# Shaping a minibinder against ComK

The target site on competence protein ComK from Mesobacillus maritimus poses a problem of mixed chemistry. Lysines and arginines surround serine hydroxyls, exposed backbone and a few hydrophobic side chains. A binder must complement the charges and cover the nonpolar surface without stranding polar groups away from water.

Target sequence: MVIDEKELVDEYEINPFTMMILPYEVGNKIYSKIVEFENTYISPLRPTELVKRGCEYNLSDYNASKKVTRRLTRVTHKAPIAIDPSNSVFLLPTKSPTKSSCIWVSHEHVVDHRRHDAYSTKVTFRNKETYVLPISYISFEKQLLRTSELRTKVLQKMRENERRAAYIIYGRRHSEERFTMMVNERYRFDD

Starting 64-residue minibinder: SAEMLEGVTLTDLDDGLEFIRDNDLGYSQEELAQLYEEYQAKLGDDNYTEAELKAFFAEFMSRK

Modelled complex:
């Protein structure tokens, strides 16, 4: 109920420091508690609504992002979402995203997970803080593995697209030294 | 126990665990550890239908 030791924010943009987003009850409403590497915030939006907004801020759509996960990994239930793959922002849900108790966890920030009891997992984040999350160990580990697969496949697709674009732009068919004057990432074709 | 799951949607292990907890069915930690072992043996490859998952939970619950 009291919101004095955190910062209530009107808008929150999911970013590489976001570790997790939890439901936070305020009266009869569900807000979000956002835990970042060094900061904590409170948002009046529900956790899944913040994720949907995160997709929009990255010029995407939540439903489209779920379809990408399904296409690349065949996962349809509790699908992890690639928010900003270039900056390693991949979020996994602990429950169906439509449930008010769903917690979203940033895959990049999880460094350890251990069984706490039959219904919960103790999760350690990169800032060394540990939280007991209401998701079974088996299910949390599955969500981590699914998110790892998504990350791998998204990055592979991005790398393939970069190679095609570089080939078109820099004219590899000419075999000339001009490519050394082009964009840094693609001027070396001996890698 | 199959009767208890009528109309219930179970898509994964945690949906079933949540049902057990929310309905206060009184399983011990040892019984839940057995549930985990049997789940891993029978359904651990995630290639199951909702009907198969419900049958798994119904059978487990029938022992009580």
């Amino acid at each position: 109920m009291v919101i004095d030791e955190k910062e209530l924010v009107d808008e929150y943009e999911i970013n590489p420091f976001t570790m997790m987003i939890l439901p936070y009850e305020v009266g009869n409403k569900i807000y979000s508690k956002i835990v970042e590497f060094e900061n904590t915030y409170i948002s009046p939006l529900r956790p899944t609504e913040l994720v949907k907004r995160g997709c929009e801020y990255n010029l995407s759509d939540y439903n489209a992002s779920k379809k990408v996960t399904r296409r690349l990994t065949r996962v349809t239930h509790k699908a992890p979402i690639a928010i900003d793959p270039s900056n390693s922002v991949f979020l996994l849900p602990t429950k169906s995203p439509t449930k008010s108790s769903c917690i979203w966890v940033s895959h990049e920030h999880v460094v350890d997970h251990r069984r706490h009891d039959a219904y919960s997992t103790k999760v350690t984040f990169r800032n060394k803080e540990t939280y007991v999350l209401p998701i079974s160990y088996i299910s949390f580990e599955k969500q981590l593995l699914r998110t790892s697969e998504l990350r791998t496949k998204v990055l592979q697709k991005m790398r393939e697209n970069e190679r095609r674009a570089a080939y078109i732009i820099y004219g590899r068919r000419h075999s000339e030294e001009r490519f050394t004057m082009m964009v840094n990432e693609r001027y070396r074709f001996d890698d | 126990s199959a009767e208890m799951l009528e109309g219930v949607t179970l898509t994964d292990l945690d949906d079933g665990l949540e049902f057990i907890r929310d309905n206060d069915l009184g399983y011990s930690q040892e019984e839940l550890a057995q549930l985990y072992e049997e789940y891993q043996a029978k359904l651990g490859d995630d290639n199951y239908t909702e009907a198969e998952l419900k049958a798994f939970f119904a059978e487990f619950m029938s022992r009580k």

Every structure and binding outcome here is computed, and none has been measured. Each trial mutates the binder and compares it with the parent, the best design so far.

## Trial 1: D12N+E18D

With D12N+E18D, predicted affinity is much lower. The parent's loop residue D12 hydrogen-bonds to target H77 and forms a salt bridge with target K78, while E18 in the binder's first helix pairs with target K99. Asparagine removes one charge and aspartate shortens the reach of the other. Either could matter, but the variant has no reliable pose to inspect. The parent stays.

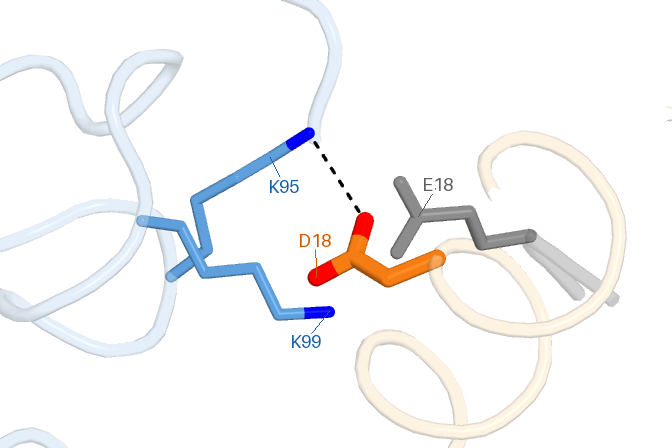
E18D beside target K95 and K99, with the old side chain gray, the new one orange and target residues blue. Each close-up shows one of several predicted models, with close polar atoms joined by dashes; the text goes by what most predictions agree on, which may be fewer bonds.

## Trial 2: L32R+Y39E

L32R+Y39E ranks far lower and is dropped. In the binder's second helix, L32 rests against target A118 and Y119, and Y39 only grazes target I138 and K142. Placing a charge against a nonpolar patch is plausibly costly, although the docking is uncertain and the mutations cannot be separated.

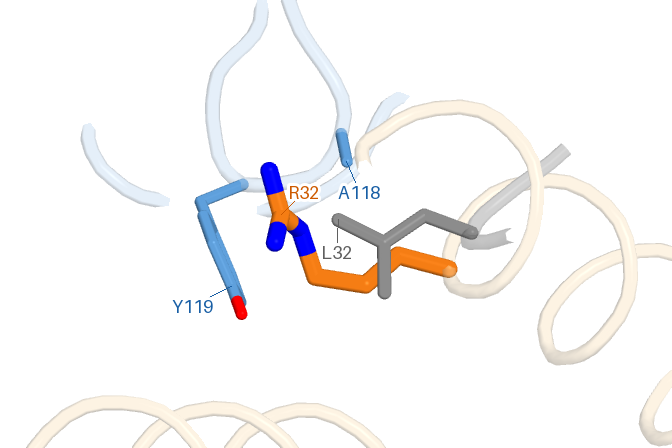
L32R with target A118 and Y119.

## Trial 3: E18D+Y48L

The modelled interaction gets weaker with E18D+Y48L, so the parent remains. Binder Y48, in a loop, makes only glancing contact with target K142, whereas E18 has a salt bridge to target K99 at stake. Without a dependable pose, neither the shorter acid nor the lost ring can be singled out.

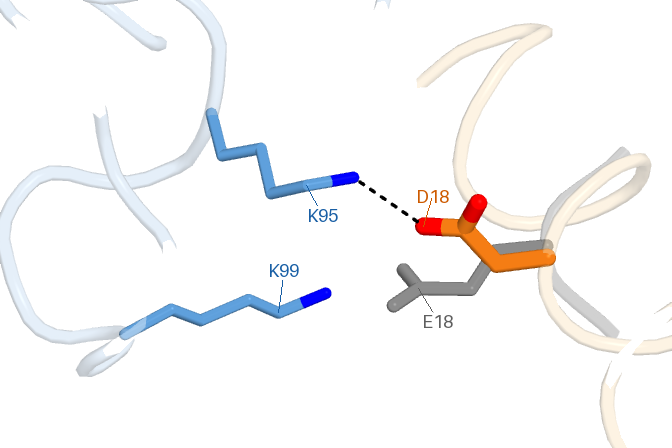
E18D with target K95 and K99.

## Trial 4: R21L+D46E

R21L+D46E is computed to be strongly unfavorable and is discarded. The parent's R21, in the first helix, lies against target Y119, close to the like charge of target K95. Its loop residue D46 touches and ion-pairs with target K142. Leucine removes a charge and glutamate extends one, but the prediction is too uncertain to show how either sits.

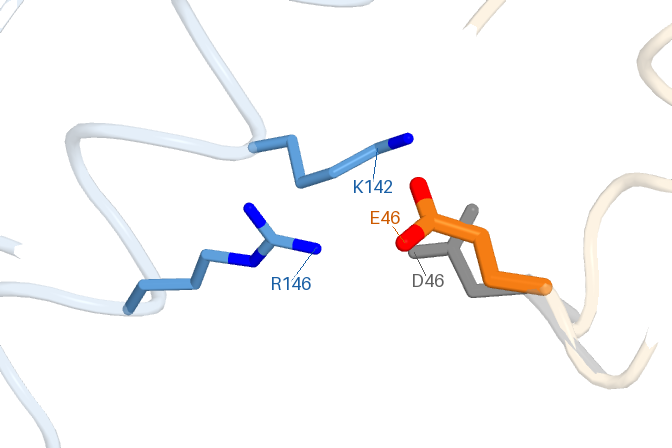
D46E with target K142 and R146, the variant laid onto the parent's pose.

## Trial 5: D14E+L32Q

By the score, D14E+L32Q is far inferior, and the parent stands. From the binder's first helix, D14 hydrogen-bonds to target S136 and S139, including the S136 backbone. Such bonds are sensitive to geometry, so an extra methylene may disturb them. Glutamine also puts a polar amide where leucine covers target A118 and Y119. No trustworthy pose tests either explanation.

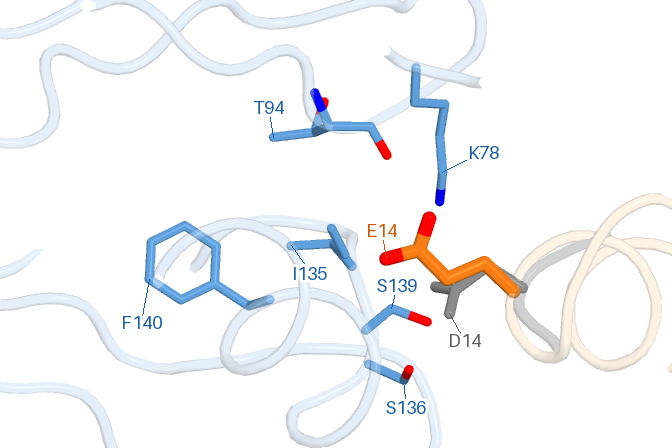
D14E amid target K78, S136, S139 and their neighbors, the variant laid onto the parent's pose.

## Trial 6: R21L

R21L alone ranks lower and is set aside. Removing the arginine should relieve any repulsion from target K95, yet the variant fails to settle into a credible pose. One inference is that a long, flexible side chain with a charged tip suits the surface of target Y119 better than branched leucine does.

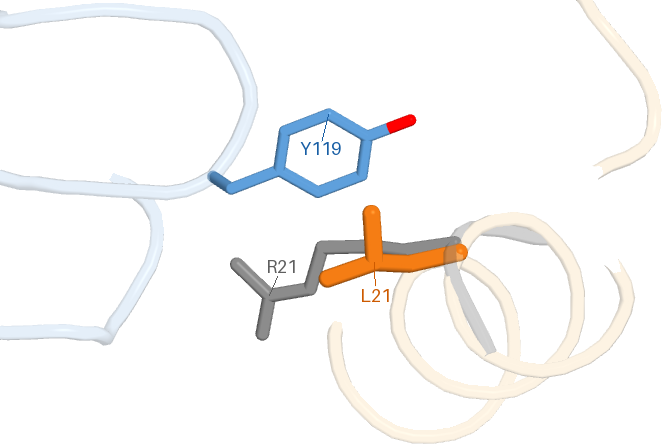
R21L with target Y119.

## Trial 7: Y36Q

Y36Q makes the modelled interaction much stronger and gives a new parent. The tyrosine, in the binder's second helix, lies against target R115, A118 and I138 and hydrogen-bonds to the A118 backbone. Glutamine keeps that bond and the I138 contact while adding a hydrogen bond to R115. Binder Q29 now bonds to the A118 backbone too. A slim amide, able to both donate and accept hydrogen bonds, seems to fit this partly polar surface better than a ring.

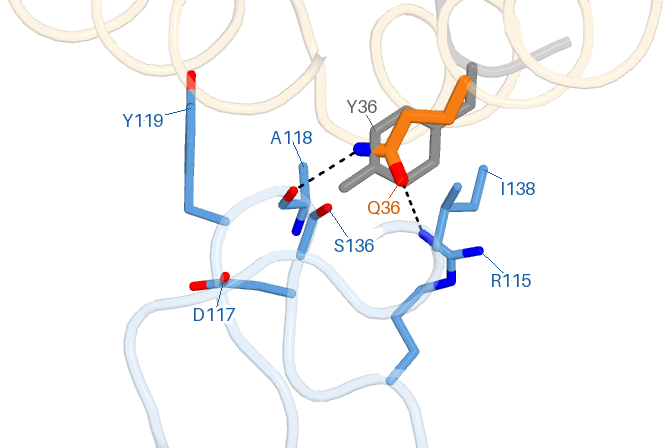
Y36Q with target R115, A118, I138 and nearby residues.

## Trial 8: D14P+L32F

Predicted affinity is far lower for D14P+L32F, which is not kept. Proline cannot reproduce the bonds from binder D14 to target S136 and S139, and it may distort the helix. Phenylalanine adds bulk against target A118 and Y119. Both explanations are tentative, since the binder's placement is unresolved.

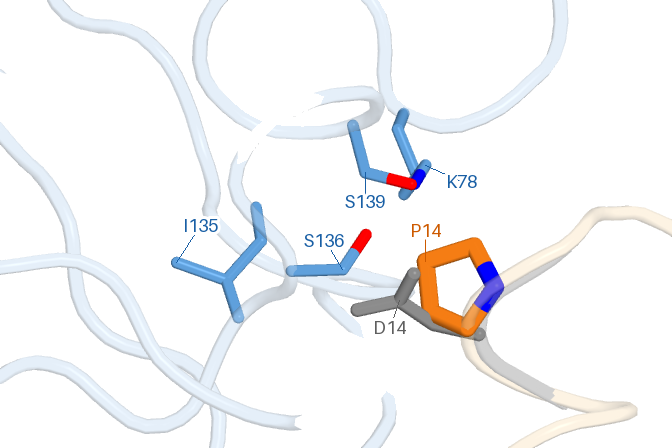
D14P with target K78, I135, S136 and S139, the variant laid onto the parent's pose.

## Trial 9: T11K+R21K

T11K+R21K is computed to be favorable and is carried forward. In the binder's loop, K11 still leans on target H77 but lacks threonine's hydrogen bond to it. Binder K21 lies against target Y119, as arginine does. Lysine's methylene chain can supply packing while its charge stays in water, but these contacts do not explain the gain or assign it to either mutation.

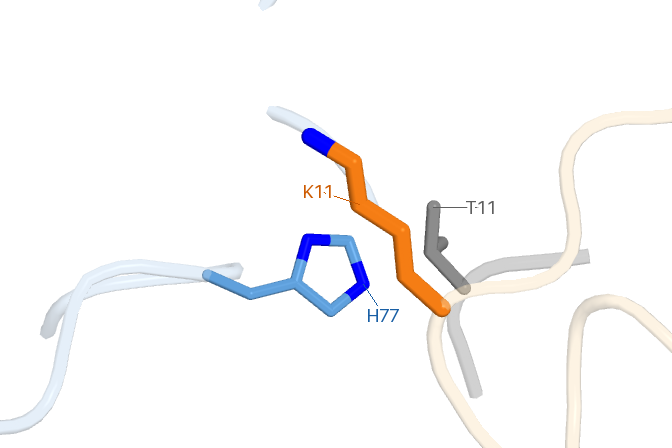
T11K with target H77.

## Trial 10: E18D

On its own, E18D is inferior by the score, leaving the parent unchanged. In this parent, binder E18 forms salt bridges with both target K95 and K99, while aspartate retains only the K95 bridge. The charge is identical, so the loss probably reflects reach.

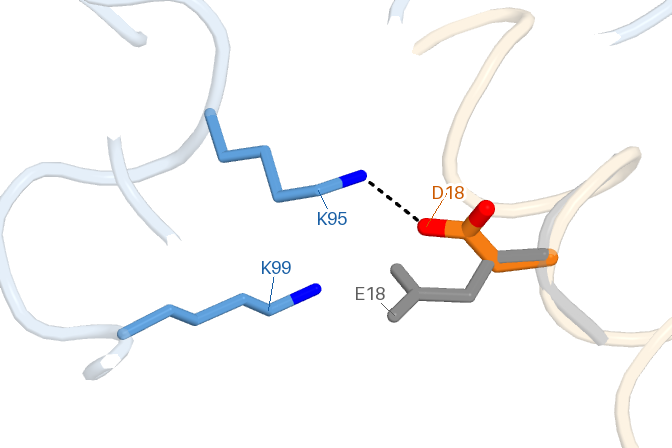
E18D with target K95 and K99.

## Trial 11: E30D+A33I

E30D+A33I ranks higher and becomes the parent. Both positions lie in the binder's second helix, and neither touches the target consistently beforehand. D30 still does not, but I33 reaches target R115 and A118, and binder Q29 gains packing against A118. The added nonpolar contact is the likelier cause, though A33I is not tested alone.

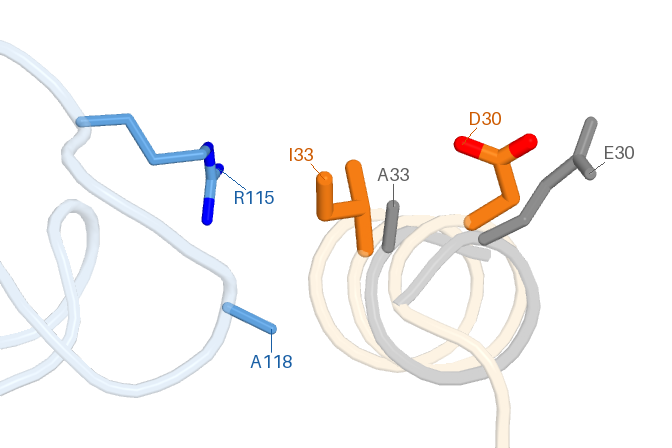
A33I and E30D with target R115 and A118.

## Trial 12: L17F+L32F

The modelled interaction gets much weaker with L17F+L32F, and the pair is dropped. In the binder's first helix, position 17 trades contact with target Y119 for contact with S136, while F32 stays against target A118 and Y119. Binder D14 loses its bond to the S136 backbone, Q29 its packing on A118, and Q40 its contact with target I138. New links from binder E18 to target K95 and from Q29 to Y119 apparently cannot compensate. The larger rings may be shifting the helices out of position.

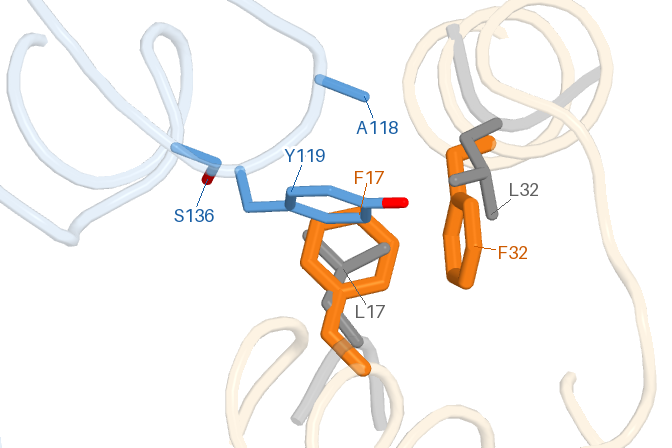
L17F and L32F with target A118, Y119 and S136.

## Trial 13: L17N+I33L

L17N+I33L has lower predicted affinity, so the parent holds. Binder N17 still touches target Y119, and L33 still meets target R115 and A118, but binder Q29 no longer packs against A118. Asparagine offers the ring less nonpolar surface, and leucine branches differently from isoleucine. Either may loosen the fit.

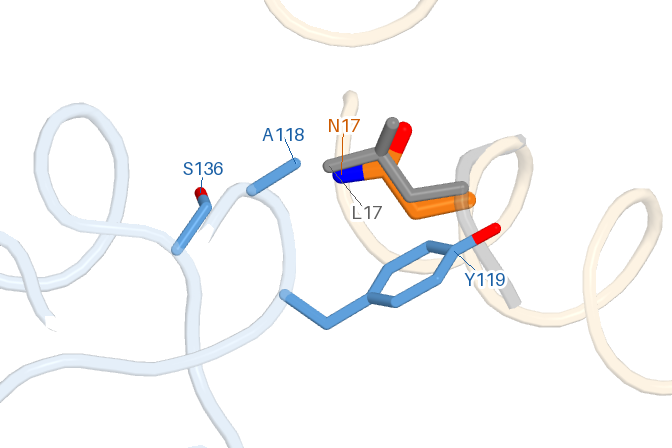
L17N with target A118, Y119 and S136.

## Trial 14: L13Q+E18D

L13Q+E18D ranks much lower and is not retained. The parent's L13, in the first helix, covers target I138, whereas glutamine hydrogen-bonds to target S136 and S139. Binder D14 gains a salt bridge to target K78 but loses its bond to the S136 backbone. Binder D18 pairs with target K95 instead of K99, and D46 loses its packing against target K142. The new polar contacts seem a poor exchange for the hydrophobic cover and original geometry.

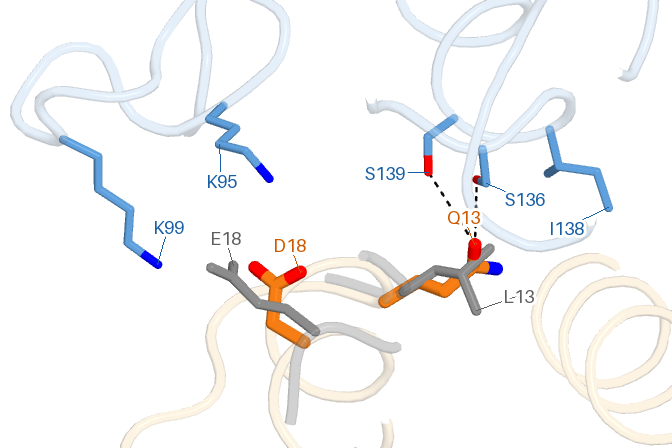
L13Q and E18D with target K95, K99, S136, I138 and S139.

## Trial 15: L32W

L32W is far inferior by the score, and the parent is kept. Tryptophan still contacts target A118 and Y119, but its neighbors suffer: binder Q29 loses its hydrogen bond and packing with A118, and I33 also loses touch with A118. The large indole probably props the second helix away from the surface.

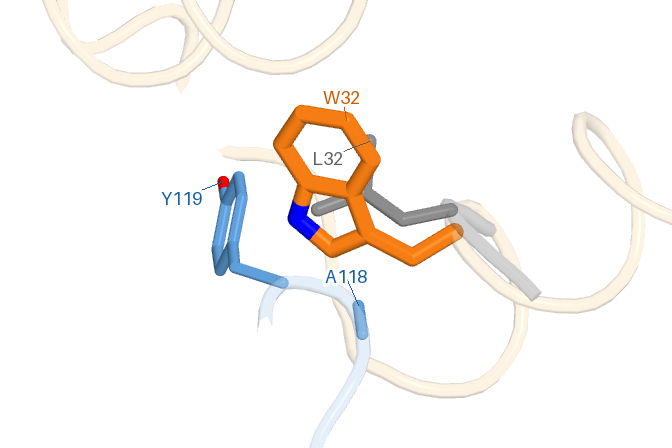
L32W with target A118 and Y119.

## What the target wants

The best design carries T11K+R21K+E30D+A33I+Y36Q. It ranks far higher than the start, and its interface is predicted with confidence.

Final sequence: SAEMLEGVTLKDLDDGLEFIKDNDLGYSQDELIQLQEEYQAKLGDDNYTEAELKAFFAEFMSRK

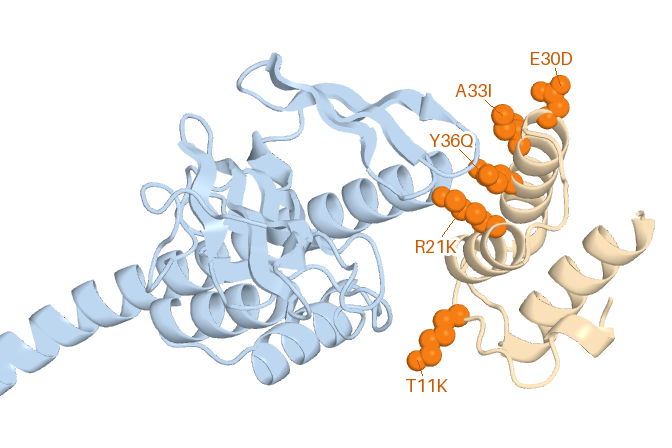
The final complex, with the target pale blue, the binder pale orange and side chains that differ from the start shown as orange spheres.

The predictions favor acidic binder residues facing the target's basic rim: D12 at K78, D15 and E18 at K99, and D46 at K142 and R146. Length matters at position 18, where glutamate outranks aspartate. Binder D14 supplies the hydrogen bonds to target S136 and S139, although its replacements are tested only alongside other mutations.

For packing, they favor moderately sized aliphatic side chains: binder L13 on target I138, L17 and L32 around target Y119, and I33 on target R115 and A118. Binder K11 and K21 lie against target H77 and Y119, respectively. Glutamine suits the mixed surface, with binder Q29 and Q36 bonding to the target's A118 backbone, Q36 also bonding to R115, and Q40 touching I138.

The predictions disfavor tryptophan at binder position 32 and leucine at 21. With less certainty, because the mutations come in pairs, they also argue against phenylalanine at 17 or 32, polar replacements for the interface leucines, and changes to D12, D14 or D46.